# Design review: a minibinder for Thiocapsa class I cytochrome c

Target, class I cytochrome c from Thiocapsa: MLAETCHGCHGPNGVSMGPAAPTIAGFDRQYLIRVLQEFREDERESTIMGRIMTGYRPAEIRRMASYFAAQTWASADVQLDRVVVEQGRAIHEHACVECHQDGGRHQDRDTPRIAGQWPIYLLFQLESFRDRPTSIRQPSKMREALEALSDDDLGALAQYYASER

Starting binder: SISEEILEYLVKNAKKLDPKVDDWLIYQQLRTIAKAGDIDILEEIAKSFRENGQPLLEMIAEGVIRKALGLPQPN

Structure prediction before any mutation:
């Protein structure tokens, strides 16, 4: 019941049809709880998710997080530019790999899986983290790495992570 | 201008574009318009996507507009 409200944007079982809404199927349960609570409490800047989350009690948030964490991840089926992907790989290996391990497949309570995610979603998130760093909780190392990157670099990163399935 | 050429192409083809296949190409075309400073053309494209049943492509255009205006990304 609760999960059905999310399907319009995040797809059935949390597997998104893109381009700007993320797949959330299989995310770490504690990561999901934290991010949804941050939206609800206006601690994470949003255009829509914060308004949506004010309609849910903490227990409902935990139930939604448990439901989506139990779902199976499915990588986005997108066409990518191989030259741009290789540019993004170089940036990942130089600046991002220590935390976003296994091509971005690694996840824990603080770090989401980003491998196989929709590239436009990834790009918008990267822009938010770089351009509005005080509005989204992030490690200082991530902020420092992103500050050095151009718009084209962020696009290349998004293409790279989308290519990792 | 290049911005007007992109507008004409995207408006003419709005119903035929598939967001799962065309998203990156459309994003790059919209970025070209943003770099030229032609925000009014971006808004016209977003309106055309909305009017032609392309809410996912409208969301891409909105993200480009918001970045150009220094506003938060769609989220």
């Amino acid at each position: 019941m609760l999960a059905e409200t999310c399907h319009g944007c995040h797809g059935p079982n949390g597997v998104s049809m893109g381009p700007a809404a993320p797949t959330i199927a299989g995310f770490d349960r504690q990561y999901l709880i934290r991010v949804l609570q941050e939206f609800r409490e206006d601690e994470r800047e949003s255009t829509i998710m914060g308004r949506i989350m004010t309609g849910y009690r903490p227990a409902e948030i935990r139930r939604m997080a448990s439901y989506f964490a139990a779902q199976t991840w499915a990588s986005a089926d997108v066409q990518l530019d191989r030259v741009v992907v290789e540019q993004g790989r170089a940036i990942h290996e130089h600046a991002c790999v220590e935390c976003h391990q296994d091509g971005g497949r690694h996840q824990d309570r603080d770090t989401p899986r980003i491998a196989g995610q929709w590239p436009i979603y990834l790009l918008f998130q990267l822009e938010s983290f770089r351009d509005r760093p005080t509005s989204i909780r992030q490690p200082s190392k991530m902020r420092e790495a992103l500050e050095a990157l151009s718009d084209d670099d962020l696009g290349a990163l998004a293409q790279y992570y989308a290519s990792e399935r | 201008s290049i911005s007007e050429e992109i507008l004409e192409y995207l408006v003419k083809n709005a119903k035929k574009l598939d967001p799962k296949v065309d998203d990156w190409l459309i994003y790059q075309q919209l970025r070209t318009i943003a770099k030229a400073g032609d925000i009014d053309i971006l808004e016209e494209i977003a309106k055309s996507f909305r009017e032609n049943g392309q809410p996912l492509l409208e969301m891409i255009a909105e993200g480009v507009i918001r970045k150009a205006l220094g506003l938060p990304q769609p989220n």

All structures and outcomes here come from prediction rather than measurement.

## Helix 2 and the C-terminal tail

The D23Y form of the binder is predicted to grip the target more tightly than the starting design. On helix 2, Asp23 touches only target Ile120. Tyrosine keeps that contact, reaches target Val78 and Pro119, and hydrogen-bonds to the backbone of Gln79. This largely nonpolar patch probably suits an aromatic ring better than a carboxylate. Binder Lys20 and Tyr27 also gain hydrogen bonds, to target Gln79 and Glu127 respectively. The mutant becomes the reference, the best design so far, on which further replacements are made.

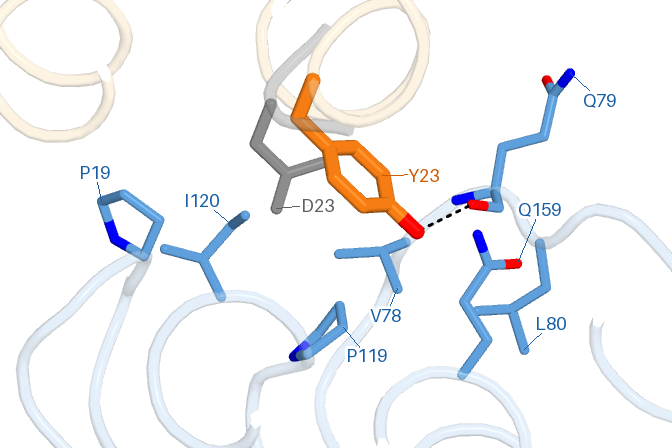
D23Y beside target Val78, Gln79, Pro119 and Ile120, with the old side chain gray, the new one orange and target residues blue. In every panel, a dashed line is a polar contact in that particular model; the description keeps to bonds found in a majority of the models.

Computed against the reference, N75I is flat for binding. At the binder's C-terminus, Asn75 hydrogen-bonds to target Glu45, Thr47, Ile48 and Met49, largely through backbone atoms. Isoleucine instead lies against target Tyr121, Phe124 and Gln125. The new packing may roughly repay the lost bonds, and the reference stays as it is.

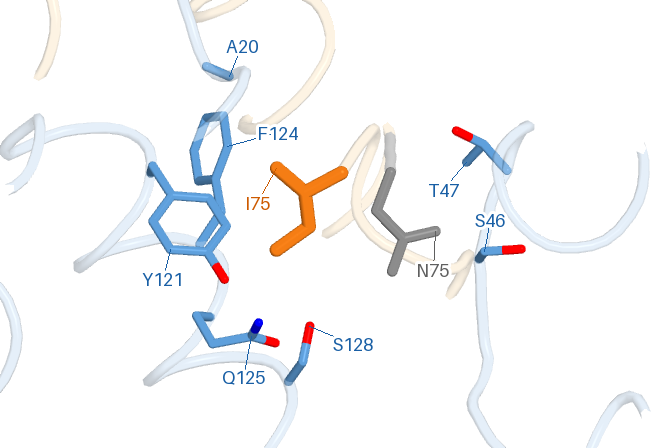
N75I with target Thr47, Tyr121, Phe124 and Gln125.

The model suggests that P72D with Q73F loosens binding. In the reference tail, Pro72 rests on target Glu45 and Arg132, while Gln73 touches target Phe124 and hydrogen-bonds to Glu127. The mutant cannot be placed reliably, so its contacts are unknown. An acid near Glu45 and the loss of a polar side chain are both plausible costs. Neither replacement is kept.

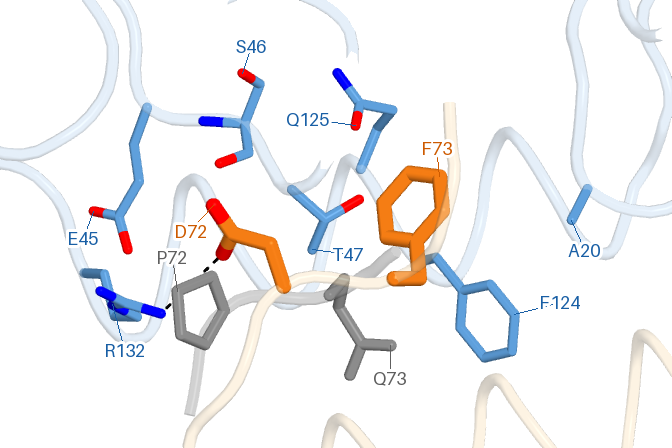
P72D and Q73F with target Glu45, Phe124 and Arg132.

The mutant combining L56A and N75I is classed as affinity-enhancing in the prediction. On helix 4, alanine keeps leucine's contact with target Pro19. Ile75 again trades hydrogen bonds for packing, here on target Ala20, Tyr121, Phe124 and Gln125. Since N75I alone is neutral, L56A appears to matter, either by itself or together with it, though the contacts do not show why. Both enter the reference.

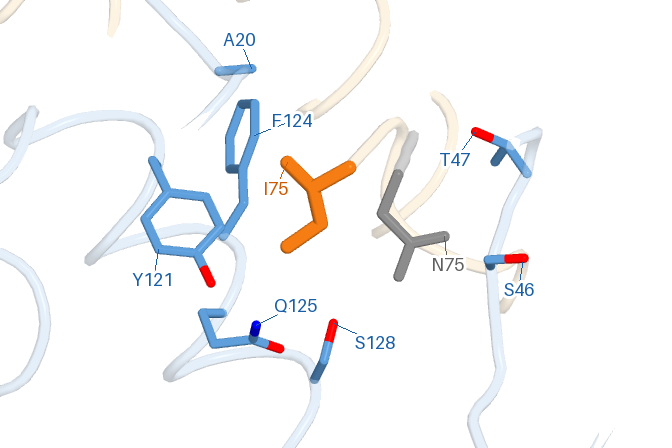
N75I with target Ala20, Tyr121, Phe124 and Gln125.

With K20I and G70Y, the binder is expected to hold the target less tightly. On helix 2, Ile20 leans on target Trp118 in place of the backbone hydrogen bond between Lys20 and target Gln79. In the tail, Tyr70 keeps glycine's backbone bond to target Arg132. The cost could lie in the lost bond or in the loss of glycine's flexibility, and the pair is dropped.

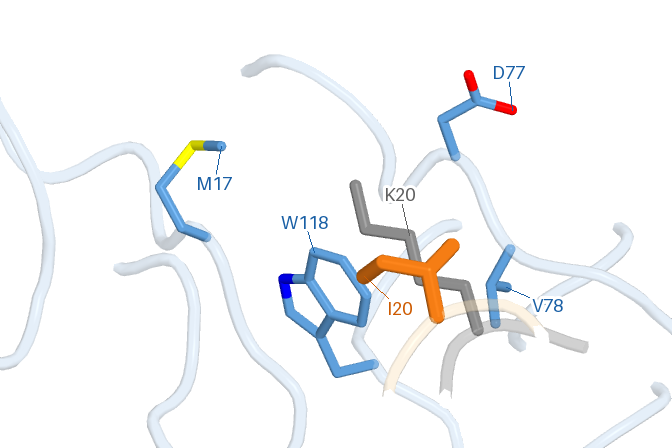
K20I near target Asp77, Val78 and Trp118.

## Helix 4 and its surroundings

The computed effect of Q28N with K67T is positive for binding. Position 28, on helix 2, has no stable target contact before or after. On helix 4, Lys67 touches target Glu127 and forms salt bridges with Asp131 and Asp151, but also sits near the like charge of target Arg130. Threonine replaces all this with a hydrogen bond to Glu127.

Relief of repulsion may help, as may added packing by binder Tyr23 and Tyr27, although the tail gives up some contacts. Neither replacement can be credited alone, and both are carried forward.

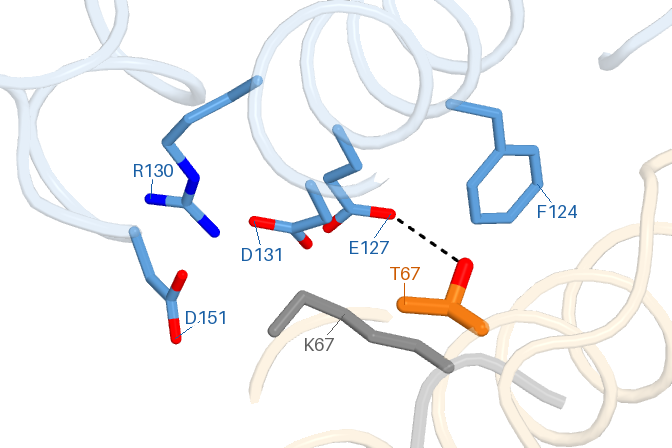
K67T among target Glu127, Arg130, Asp131 and Asp151.

The modeled complex suggests that M59R tightens binding relative to the reference. On helix 4, arginine covers target Pro19 and Ala20 as methionine does, presumably with its long aliphatic stem, and makes no salt bridge to the target. The benefit may be indirect: binder Tyr23 gains a hydrogen bond to target Gln159, and binder Pro74 a backbone bond to target Thr47, while a few other contacts lapse. Arg59 joins the reference.

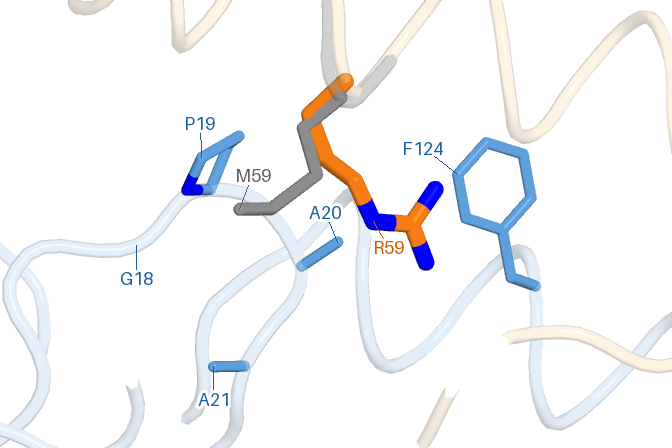
M59R beside target Pro19 and Ala20.

For A56R with I75S, the predicted class is strongly affinity-reducing. Arg56 still touches target Pro19 and adds a hydrogen bond to the backbone of Met17, but nearby binder Arg59 leaves target Ala20. In the reference, Ile75 has by now settled on target Ala21, Pro22 and Met49, a nonpolar patch that serine only grazes. Lost hydrophobic packing, bulk at position 56 or both could be responsible. Neither replacement is retained.

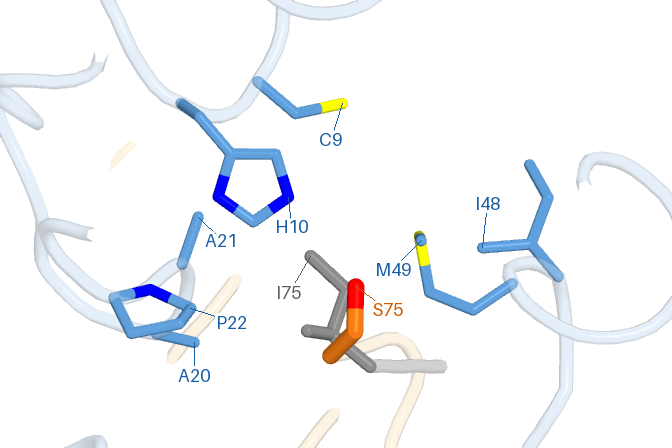
I75S with target Ala21, Pro22 and Met49.

## Helix 1 and the edge of helix 2

The K16E form is predicted to grip the target far less tightly. Lys16, on helix 1, has no lasting contact with the target, and the mutant yields no trustworthy placement. The contacts therefore cannot explain the effect of this charge reversal, which is set aside.

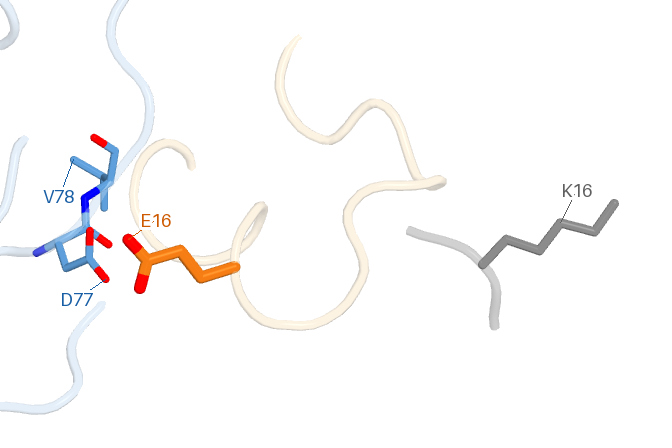
K16E laid onto the reference pose, with target Asp77 and Val78.

Computed against the reference, I2K with R31K leaves binding about level. Position 2, on helix 1, does not engage the target with either side chain. On helix 2, Arg31 lies on target Asp151 and forms a salt bridge with Asp152, whereas lysine pairs with target Glu127. One ion pair seems to stand in for the other. The reference is unchanged.

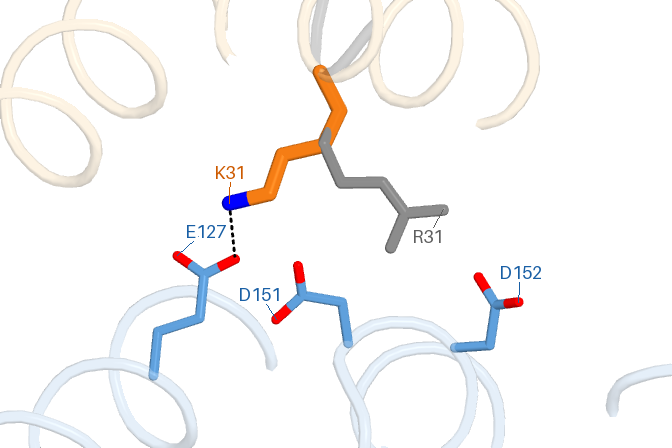
R31K with target Glu127, Asp151 and Asp152.

The modeled complex indicates that N28H greatly loosens binding. Asn28 has no consistent target contact, and histidine merely brushes target Asp152. Elsewhere, binder Tyr23 loses its bond to target Gln159 and binder Arg59 leaves target Pro19. These small shifts hardly account for so large a drop. Asn28 stays.

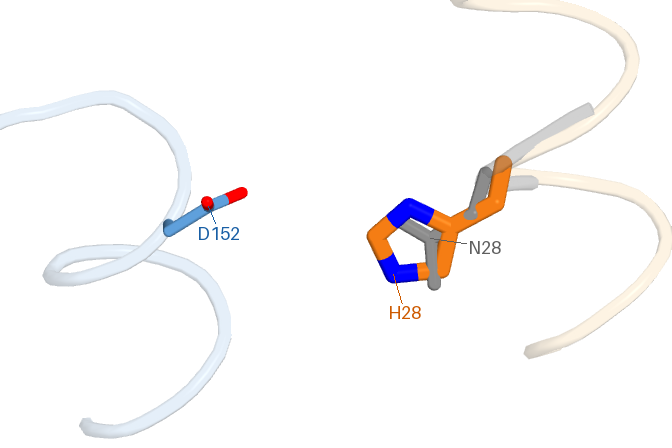
N28H near target Asp152.

The mutant carrying I2K and K16E is classed as affinity-neutral by the prediction and is not adopted. Neither helix 1 position holds a target contact before or after. The bond from binder Tyr23 to target Gln159 disappears here too, so its loss need not be costly. The contrast with K16E alone could reflect charge compensation by Lys2, or variability in the prediction.

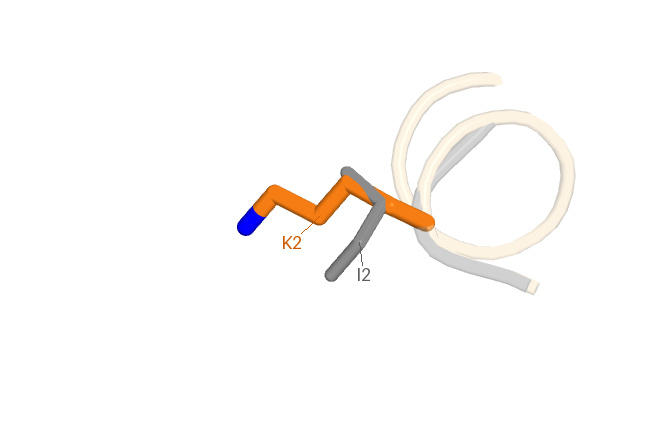
I2K, with no target residue close enough to be drawn.

With K16E and N28H together, the binder is expected to grip about as tightly as the reference, which remains in place. Glu16 makes no stable contact, and His28 again skims target Asp152. Each replacement alone gives a large loss, and the contacts do not explain why the pair is tolerated. Both single results therefore deserve caution.

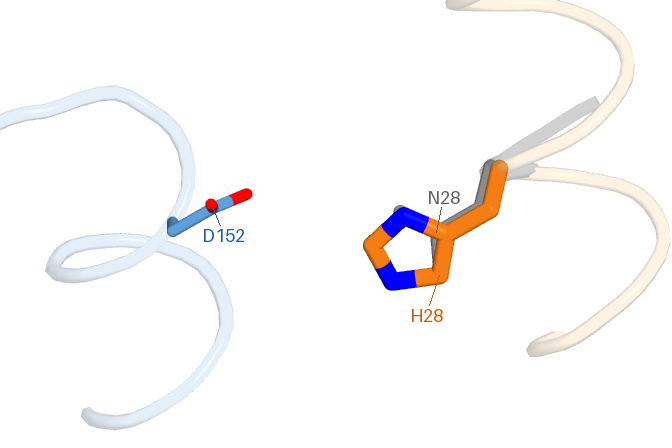
N28H and target Asp152 in the double mutant.

## The two-helix face and the tail

The computed effect of Y23W with Q73F is strongly negative for binding. Trp23 keeps tyrosine's packing and its bond to target Gln79, but touches Gln159 without a hydrogen bond, and binder Trp24 loses contact with that residue. Phe73 stays on target Phe124, while the backbone bonds from binder positions 73 and 74 to target Thr47 vanish. Crowding on helix 2 and a loosened tail are both possible causes. The pair is discarded.

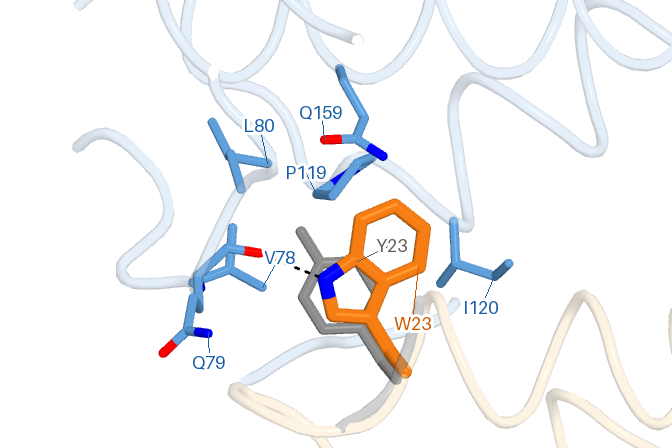
Y23W among target Val78, Gln79, Pro119, Ile120 and Gln159.

The model suggests that L25P weakens binding. Neither side chain has a persistent target contact, but proline lacks the backbone NH that a helix needs and may distort helix 2. The backbone bond between binder Pro74 and target Thr47 is also lost. Leu25 is retained.

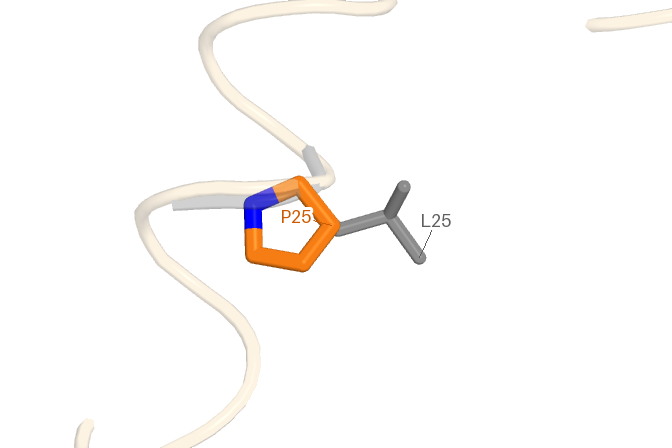
L25P, with no target residue near enough to show.

G63F with T67Y falls in the strongly affinity-reducing class in the prediction. On helix 4, Gly63 scarcely reaches target Phe124, whereas phenylalanine packs against it. Tyr67 still touches target Glu127, but its hydrogen bond goes to Asp131 instead. Meanwhile, binder Arg59 loses both target Pro19 and Ala20, which suggests that the added bulk displaces the helix. Neither ring can be blamed separately, and neither is kept.

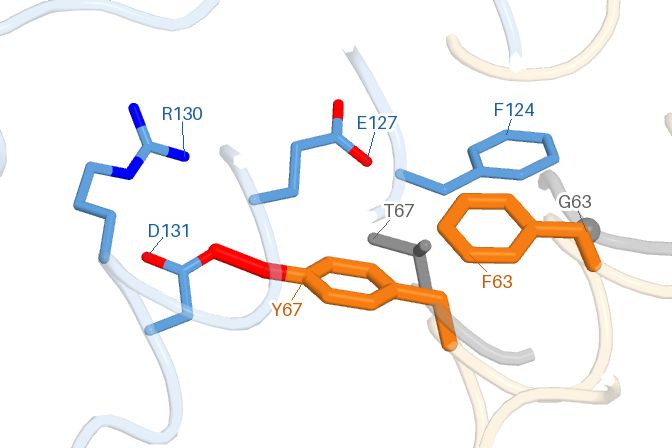
G63F and T67Y with target Phe124, Glu127 and Asp131.

The R31K form is predicted to hold the target about as tightly as the reference. As in the pairing with I2K, the salt bridge moves from target Asp152 to Glu127. Either basic side chain appears able to find a partner on this acidic surface. Arg31 remains.

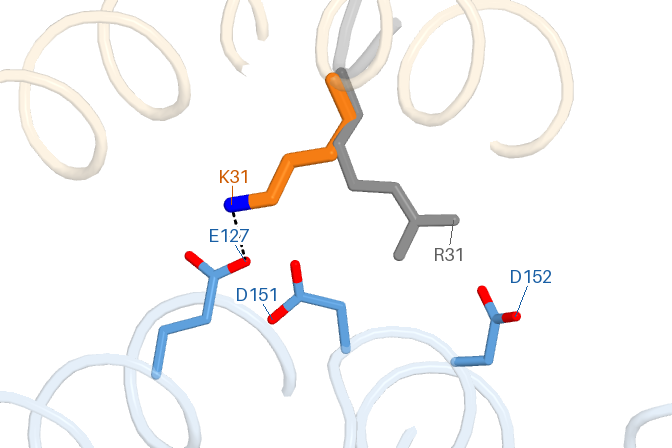
R31K on its own, near target Glu127, Asp151 and Asp152.

Computed against the reference, P72E is sharply negative for binding. Pro72 rests on target Glu45 and Ser46, and glutamate keeps only the Glu45 contact. The replacement probably removes useful rigidity from the tail, and it also puts an acid by an acidic target residue. It is not carried forward.

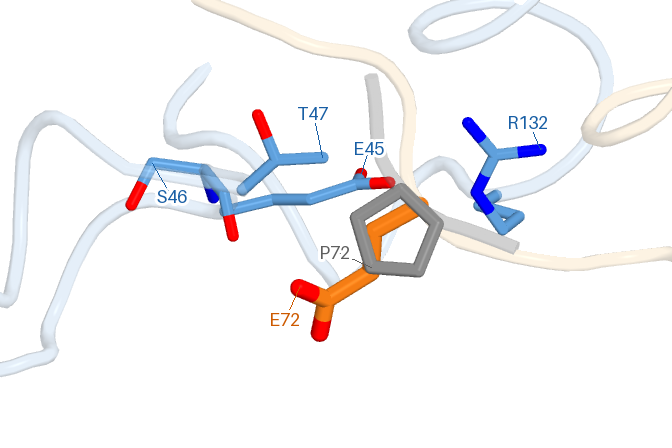
P72E beside target Glu45, Ser46 and Thr47.

The modeled complex suggests that Y23W with P72D loosens binding greatly. Trp23 again lacks the hydrogen bond to target Gln159, and binder Trp24 again loses its packing there. Asp72 keeps proline's contacts and adds target Thr47, but brings its charge close to that of Glu45. Binder Arg59 also comes off target Pro19 and Ala20. Repulsion would fit the other acidic replacements at position 72, though its share cannot be separated from that of Y23W. The reference stands.

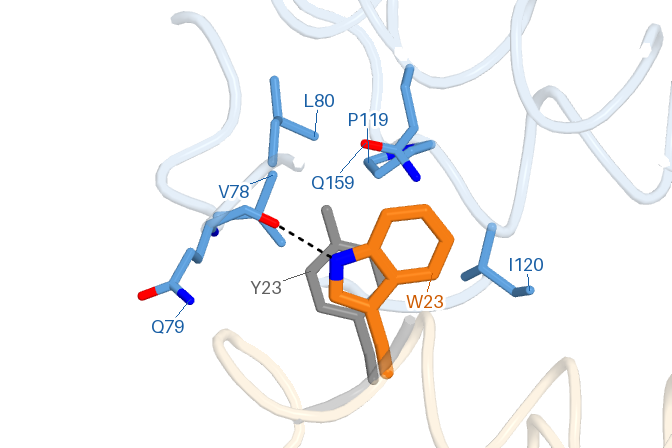
Y23W in the mutant with P72D, near target Val78, Pro119, Ile120 and Gln159.

## The whole interface

The best design is the reference established by M59R, carrying D23Y, Q28N, L56A, M59R, K67T and N75I. It is predicted to bind far better than the starting design, and its interface is modeled with confidence.

Final binder: SISEEILEYLVKNAKKLDPKVDYWLIYNQLRTIAKAGDIDILEEIAKSFRENGQPALERIAEGVIRTALGLPQPI

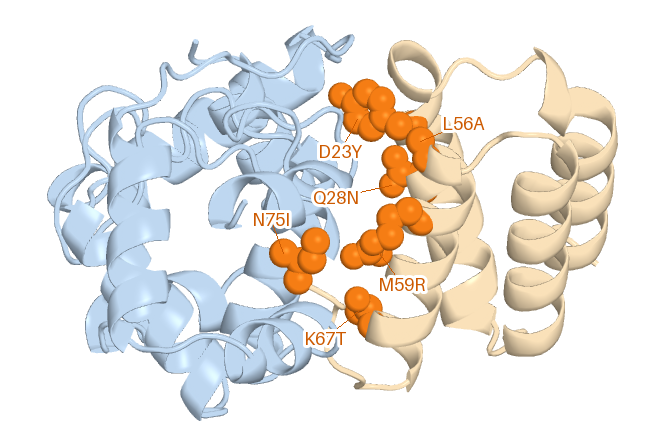
The final complex, with the target pale blue, the binder pale orange and side chains that differ from the start as orange spheres.

On helix 2, the predictions favor an aromatic face. Tyr23 has the clearest support, covering target Val78, Pro119 and Ile120 while hydrogen-bonding to Gln79 and Gln159. Binder Trp24 and Tyr27 extend the packing around target Leu123, though neither has been varied. Position 31 accepts arginine or lysine opposite the target's acids.

On helix 4, they favor arginine at 59 over target Pro19 and Ala20, with small residues at 56, 63 and 67. The evidence for Ala56, Gly63 and Thr67 comes from paired replacements and is less direct.

In the tail, they favor Pro72 and a backbone that can hydrogen-bond along target Thr47, Ile48 and Met49. Binder Ile75 supplies nonpolar packing on target Ala21, Pro22 and Met49, although it shows no gain when introduced alone.

The predictions argue against acids at binder position 72 and proline within helix 2. From pairs only, they also disfavor Trp23, Phe73, large rings at 63 and 67, Arg56 with Ser75, and Ile20 with Tyr70. Glu16 and His28 offer no predicted gain, but their results are too inconsistent to support a rule.